# Fitting an antibody to DNA polymerase III subunit chi

The surface this antibody covers is a set of beta strands flanked by helices and loops, mixing aromatic and aliphatic side chains with acidic and basic ones. It belongs to DNA polymerase III subunit chi from Chitinibacteraceae.

Target sequence: MAPVAQVTFYFNVKSREQALCQLVGKAMTQKLTINVLAESESAAYALDRLLWELPQTGFIPHCAADHPDAARTPVIVDYRVEKMPVRDALFNWTDGVPAGLDRYARVIEIVDQSDEARAAARTRWRAYQAHGITPDSIDLLELAARP

Starting antibody Fv: VH: EVQLVQSGAEVKKPGASVKVSCKASGYSGNILQIYWVRQAPGQGLEWIGEIHTFFGSANFNEKFKSRATLTVDTSTSTAYLELSSLRSEDTAVYYCARNAIAEYWGQGTLVTVSS VL: DIQMTQSPSSLSASVGDRVTITCKASQNIGYSSAWFQQKPGKAPKGLIYSFLASQSGVPSRFSGSGSGTDFTLTISSLQPEDFATYYCQQKYRGTYTFGQGTKVEIK

Predicted complex (target, then binder):
Amino acid sequence: MAPVAQVTFYFNVKSREQALCQLVGKAMTQKLTINVLAESESAAYALDRLLWELPQTGFIPHCAADHPDAARTPVIVDYRVEKMPVRDALFNWTDGVPAGLDRYARVIEIVDQSDEARAAARTRWRAYQAHGITPDSIDLLELAARP
Amino acid sequence: EVQLVQSGAEVKKPGASVKVSCKASGYSGNILQIYWVRQAPGQGLEWIGEIHTFFGSANFNEKFKSRATLTVDTSTSTAYLELSSLRSEDTAVYYCARNAIAEYWGQGTLVTVSS
Amino acid sequence: DIQMTQSPSSLSASVGDRVTITCKASQNIGYSSAWFQQKPGKAPKGLIYSFLASQSGVPSRFSGSGSGTDFTLTISSLQPEDFATYYCQQKYRGTYTFGQGTKVEIK
């Protein structure tokens, strides 16, 4: 059987979108290949624009899973889970546990500070546990020196 | 600054319980994720367990699972480790640590178990 | 529990030396490793943290590498303040076990 996925929740972020760009950027500097799975075609389009526009000093090379350049592109953004190649990390931008979870070695979740996002994250955490996965987590809130 | 401040040293007899506190000061979030580690004199670091208040979960080193209880009072940002059925081998400095990008450790709490 | 086997248990080195400490996990933990420095009588201090996360204020001479089961801490040019005991740690799936430690001593 394939190894069970490692699921990590990066939580307490101020902006989910900024955290995505920062974490994807960090993964790229570590030479990792990345899938970002969107809930829908419209969500994938929004993520495509986000990754193009949001990084201040650079861009994140990315394409859809069926693009001719996919094999040499560090980041794939798509909504079609069946088209996703095996890569180092999957960023889950869907509302549930990704289909075909056993295909992925690493799954990354990002949770902003809103009550709505936190409640949805608790639901996904329990769903991963029901799939036999004990997630881990890290709090990304950097505390100010002047509390 | 963010600090993890632990309760003072404890002296206990075998068979007793100890409850060590770990208060996060300067912490602005409502989420507390804390793990506990001990270090016996002259020995390395030994993980005890972890509690995550946001997800309502706790995980333990199997060695301690039957004797350790982890709780958090979120209103005071204080985590607690309770270790029961103490033995002389439990003599150690007990640390709390925040599992976060800004990972801080408490100053340590010496627990001495002697007859 | 996941076991972390750290080597060497001790080493002697001079200021300016390149120092390498290794750690082997009993199972694949991906990138979920961390490295800590501890001086006598003090709490451990984090150096290299979990996957995709890092703490500011750690000198650039400290670097970590590896994935899967084999992990390495490198100190590129040892400084007088770096003589301490170093521990690897795994952070896989909400567990946090440590290696046995490596004492770095002045030669």

Numbering is sequential along each chain. Binder residues are labeled heavy-chain or light-chain, and all others belong to the target. Structures and binding effects alike are computed rather than measured, so they may be mistaken.

## Heavy-chain G29S with light-chain G30Y/S32N/K91R

In the predictions, these four mutations appear to boost binding. Light-chain Tyr30 rests against Pro3 and Ala105, where glycine had no side chain to offer. Light-chain Asn32 trades a hydrogen bond to Gln6 for packing, while light-chain Arg91 bonds to Gln6 through its backbone. Heavy-chain position 29 makes no lasting contact either way.

The whole pose shifts, and no single mutation can take the credit. This mutant becomes the current lead.

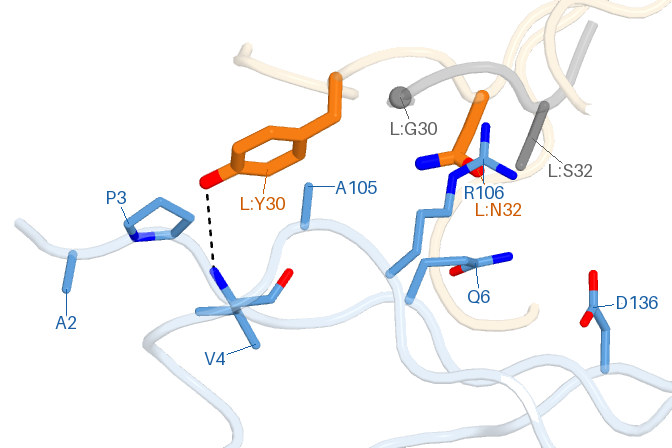
Light-chain G30Y/S32N near Pro3, Gln6 and Ala105, with old side chains gray, new ones orange and target residues blue. Dashes in these pictures mark polar contacts in a single prediction; the discussion ignores those that don't recur across predictions.

## Heavy-chain Y27I/A100N

Modeling suggests that, with Y27I/A100N, the binder loses much of its affinity. In the current lead, heavy-chain Tyr27 lies against Leu141 and Ala145, and heavy-chain Ala100 grazes Ile138. The mutant cannot be placed reliably, so its contacts offer no explanation.

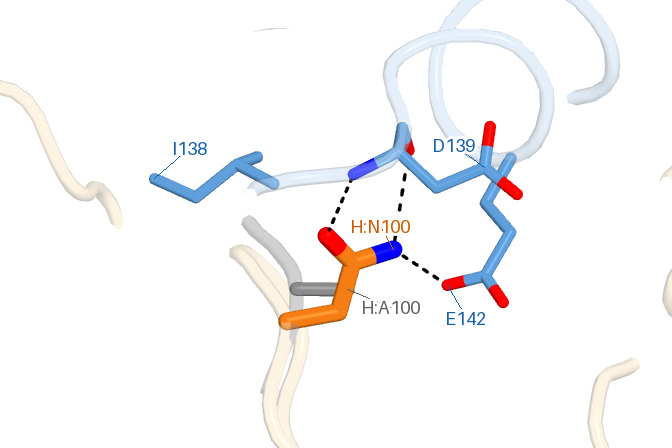
Heavy-chain A100N near Ile138, Asp139 and Glu142.

## Heavy-chain S57N/A100W with light-chain F51W/Y92H

With these mutations present, the binder's hold is predicted to loosen sharply. They alter heavy-chain Ser57 on Trp125, light-chain Tyr92 on Val4 and Gln6, and light-chain Phe51 among Leu32, Arg106 and Ile108. Two new tryptophans may crowd the interface, but no dependable structure emerges to confirm it.

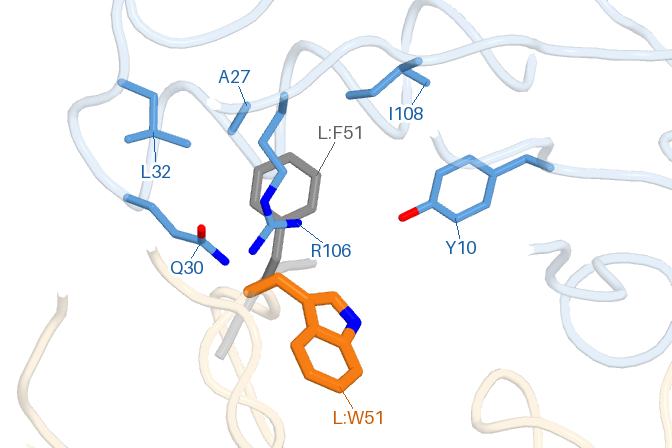
Light-chain F51W, overlaid on the current lead's pose, near Tyr10, Leu32 and Ile108.

## Heavy-chain Y27F/S57P

As computed, Y27F/S57P appears to compromise binding. Heavy-chain Phe27 lets go of Leu141 and Ala145, and heavy-chain Pro57 leaves Trp125. Both mutations remove a hydroxyl, and proline also constrains the backbone, so either could be responsible.

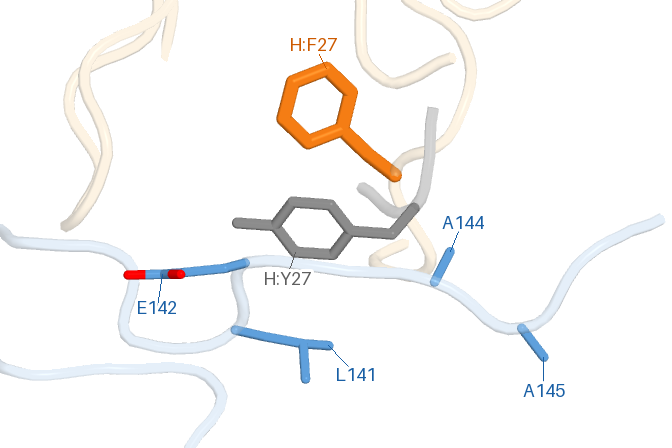
Heavy-chain Y27F near Leu141 and Ala145.

## Heavy-chain A100K

Modeling suggests that the binder gains affinity with A100K. Where alanine only brushes Ile138, lysine reaches Asp136 and forms a salt bridge. A long, positive side chain plausibly suits this acidic strand, unlike the neutral asparagine and tryptophan tried earlier in combinations. The mutation joins the current lead.

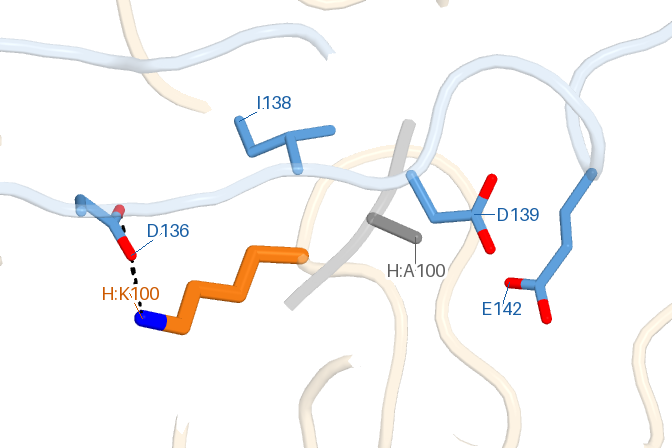
Heavy-chain A100K near Asp136, Ile138 and Asp139.

## Heavy-chain H52I

Once H52I is present, the binder's hold is expected to loosen greatly. Histidine touches Trp125, Asp136 and Ser137 and hydrogen-bonds to that serine, whereas isoleucine keeps only Trp125. New bonds elsewhere do not compensate, suggesting that this site needs a side chain that can both pack and hydrogen-bond.

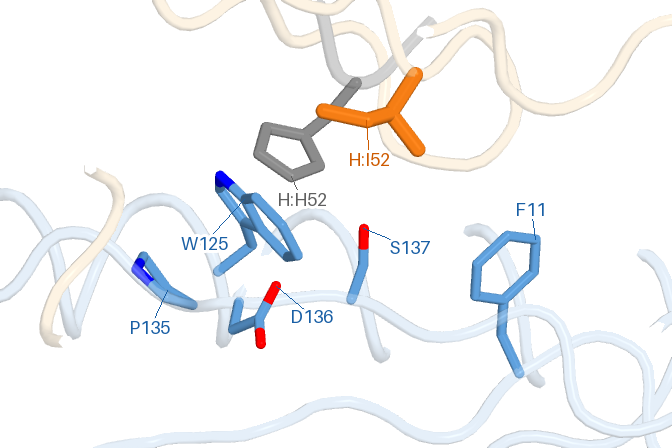
Heavy-chain H52I near Trp125, Asp136 and Ser137.

## Heavy-chain L32K/S57M

In the predictions, L32K/S57M appears to weaken binding. Heavy-chain Lys32 keeps Phe11 and adds Asn12. Heavy-chain Met57 keeps Trp125 and adds Arg126, but gives up serine's hydrogen bond to Gln129. A backbone bond from heavy-chain Phe54 to Arg122 also disappears, so polar losses may outweigh the extra packing.

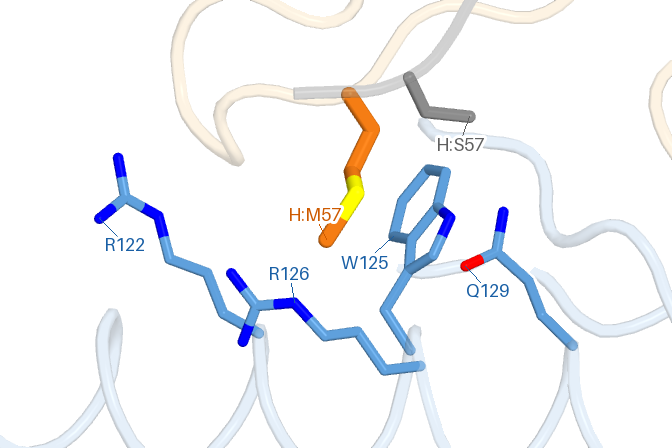
Heavy-chain S57M near Trp125, Arg126 and Gln129.

## Heavy-chain F54M with light-chain Y31R/N32L/G94F

Modeling points to a large loss of affinity with this set. In the current lead, heavy-chain Phe54 meets Arg118 and Arg122, while light-chain Tyr31, Asn32 and Gly94 sit by Arg106, Gln6 and Thr134, respectively. An arginine facing Arg106 could be repelled, but the mutant's placement is too uncertain to say.

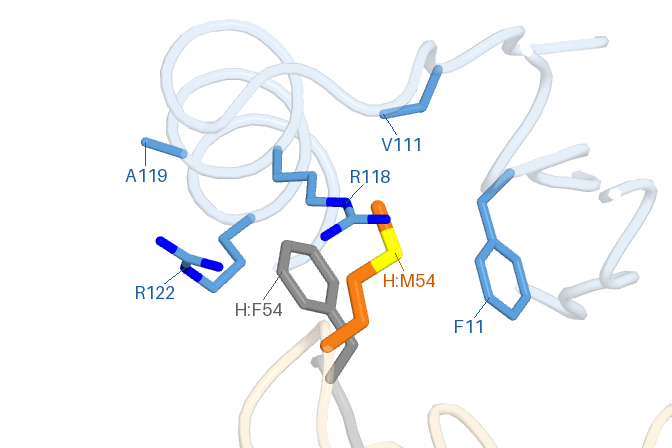
Heavy-chain F54M near Phe11, Arg118 and Arg122.

## Light-chain Y31L/A53G

With Y31L/A53G in place, the binder's hold is predicted to tighten. Light-chain position 31 leaves Arg106 for Gln30 and the target's Leu32, a natural nonpolar partner for leucine. Light-chain Asn32 now hydrogen-bonds to Arg106, and light-chain Phe51 gains Tyr10. Light-chain position 53 has no stable contact before or after, though glycine could help the loop adjust. Both mutations enter the current lead.

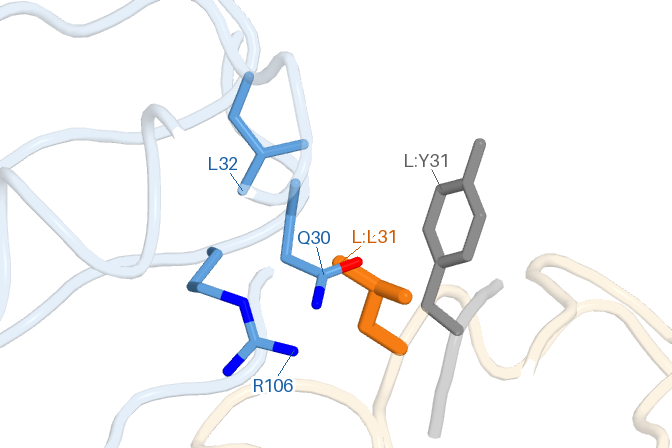
Light-chain Y31L near the target's Gln30, Leu32 and Arg106.

## Light-chain R91D

As computed, R91D appears to compromise binding. The backbone bond to Gln6 survives, so the direct contact does not explain the loss. Putting a negative charge near Asp136 is one possible cause.

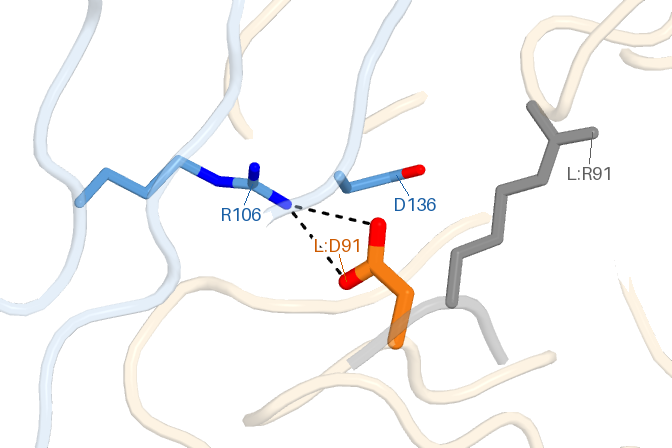
Light-chain R91D near Arg106 and Asp136.

## Light-chain Y30D

Modeling suggests that the binder roughly retains its affinity with Y30D. Tyrosine's packing against Pro3 and Ala105 gives way to a salt bridge with Arg106, which loses its bond to light-chain Asn32. The exchange seems about even, and the current lead keeps tyrosine.

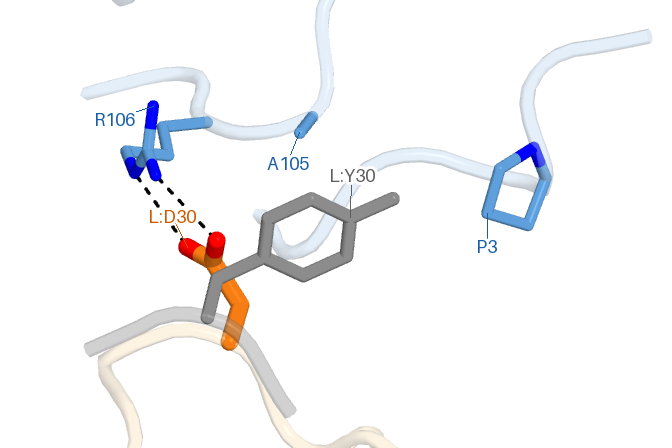
Light-chain Y30D near Pro3, Ala105 and Arg106.

## Heavy-chain F54S/I101P

Given F54S/I101P, the binder's hold is expected to loosen. Heavy-chain Ser54 still touches Phe11 but loses Val111 and Arg118. Heavy-chain Pro101 keeps Leu140 but loses Leu143 and Arg146. The smaller side chains probably bury less surface, though their effects cannot be separated.

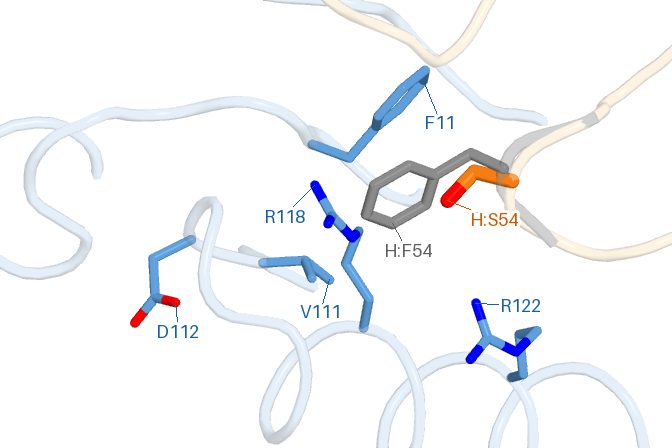
Heavy-chain F54S near Phe11, Val111 and Arg118.

## Heavy-chain G56K with light-chain F51W

In the predictions, this pair appears to compromise binding severely. Heavy-chain Lys56, like glycine, only skims Arg122, but brings a like charge. Light-chain Trp51 gains Leu23 and Lys26 while leaving Leu32, and heavy-chain His52 loses packing against Asp136 and Ser137. Either charge or bulk might be unsettling the fit.

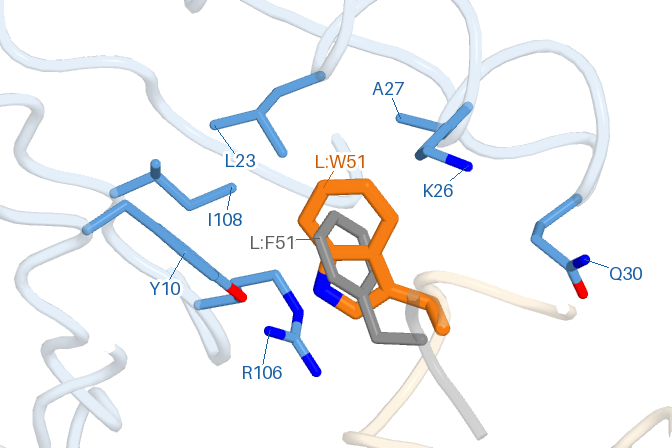
Light-chain F51W near Tyr10, Leu23 and Lys26.

## Heavy-chain L32N/S57A with light-chain F51W/Y92F

Modeling suggests that the binder loses affinity with these four. Light-chain Trp51 adds Leu23 and Gln30, and heavy-chain Asn32 swaps contact with Asn12 for a bond to Asp139. However, heavy-chain Ala57 loses hydrogen bonds to Trp125 and Gln129, and light-chain Phe92 loses one to the Val4 backbone. The missing hydroxyls may matter more than the added contacts.

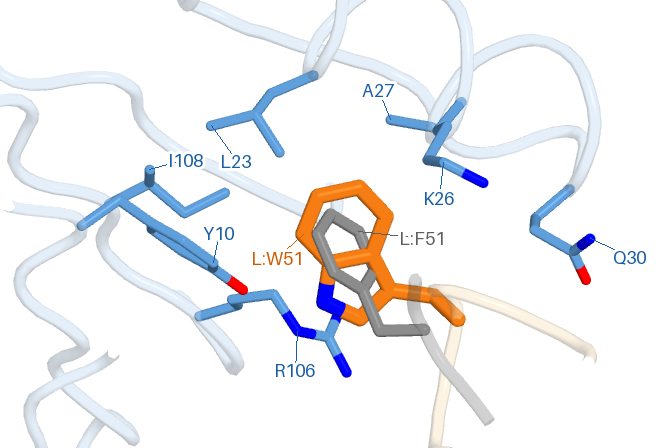
Light-chain F51W near Tyr10, Leu23 and Gln30.

## Light-chain R93E

With R93E present, the binder's hold is predicted to loosen dramatically. Arginine lies along Val4 and hydrogen-bonds to the Gly132 backbone. Glutamate does neither, keeping only the backbone bond to Gln6. It is shorter and cannot donate a side-chain hydrogen bond to a carbonyl, which likely contributes.

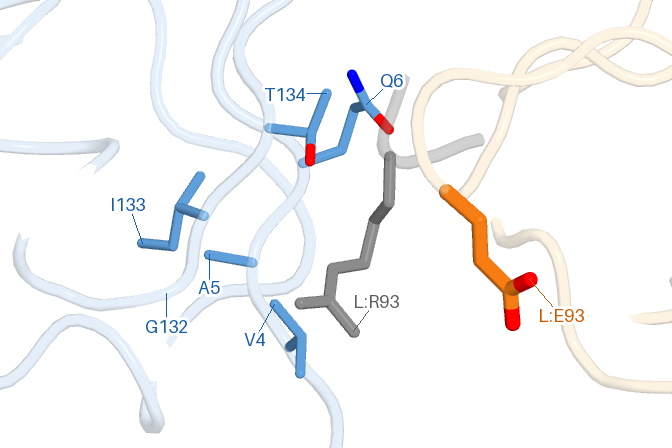
Light-chain R93E near Val4, Gln6 and Gly132.

## Heavy-chain L32Y/H52I/F54N/S57D

As computed, this combination appears to damage binding badly. It replaces residues covering Phe11, Arg118, Trp125 and Ser137, and yields no trustworthy pose. H52I is costly alone and may account for part of the drop.

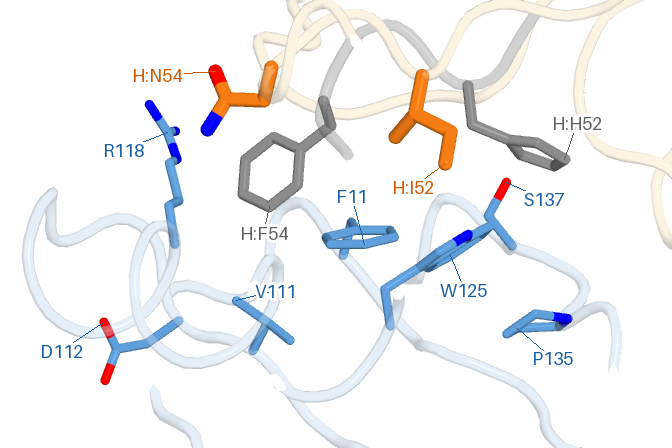
Heavy-chain H52I/F54N near Phe11, Arg118, Trp125 and Ser137.

## Heavy-chain F54P with light-chain S54T

Modeling suggests that affinity falls with this pair. Heavy-chain Pro54, like serine before it, keeps Phe11 and Arg122 but loses Val111 and Arg118. Light-chain Thr54 loses only a glancing contact with Arg146. The missing aromatic ring is the likelier cause, though it is never tested alone.

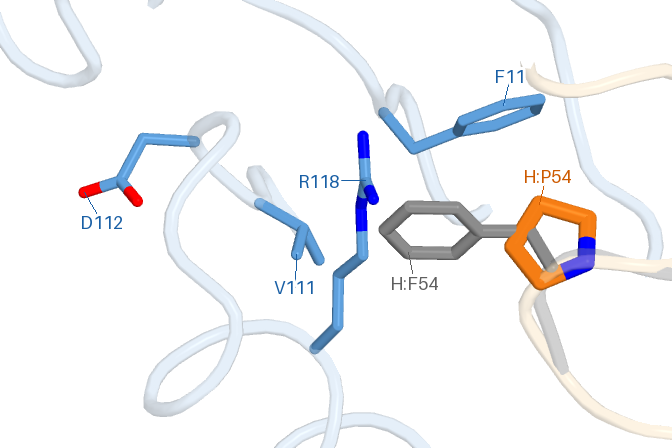
Heavy-chain F54P near Phe11, Val111 and Arg118.

## What this target wants

The best design combines heavy-chain G29S/A100K with light-chain G30Y/Y31L/S32N/A53G/K91R. Its interface is modeled with confidence, and it is predicted to bind far better than the start.

Final sequence: VH: EVQLVQSGAEVKKPGASVKVSCKASGYSSNILQIYWVRQAPGQGLEWIGEIHTFFGSANFNEKFKSRATLTVDTSTSTAYLELSSLRSEDTAVYYCARNKIAEYWGQGTLVTVSS VL: DIQMTQSPSSLSASVGDRVTITCKASQNIYLNSAWFQQKPGKAPKGLIYSFLGSQSGVPSRFSGSGSGTDFTLTISSLQPEDFATYYCQQRYRGTYTFGQGTKVEIK

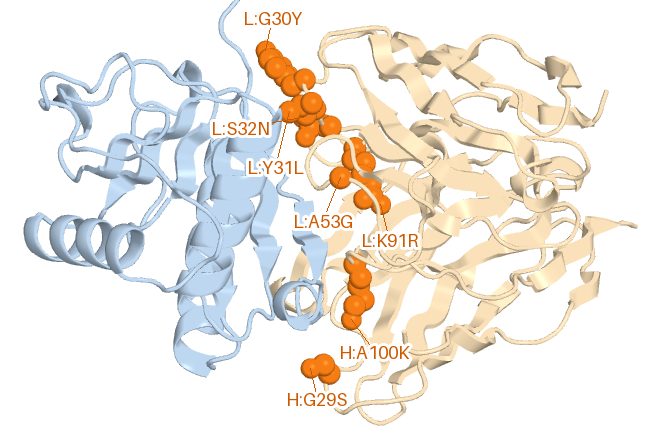
The final complex, with the target pale blue, the binder pale orange and mutated side chains as orange spheres.

On the heavy chain, the predictions favor lysine at 100 beside the acidic strand, where it pairs first with Asp136 and, in the final design, with Asp139. They also favor histidine at 52, linking Trp125 and Ser137. Combined mutants more tentatively support phenylalanine at 54 against Val111 and Arg118, and a small hydrogen-bonding serine at 57.

On the light chain, they favor arginine at 91 and 93 and, less certainly, leucine at 31, phenylalanine at 51 and tyrosine at 92. Position 30 accepts either tyrosine's packing or aspartate's salt bridge.

The predictions disfavor acids at light-chain 91 and 93 and isoleucine at heavy-chain 52. Every mutant that replaces heavy-chain Phe54 or Ser57, or enlarges light-chain Phe51 to tryptophan, also fares worse, although always alongside other mutations.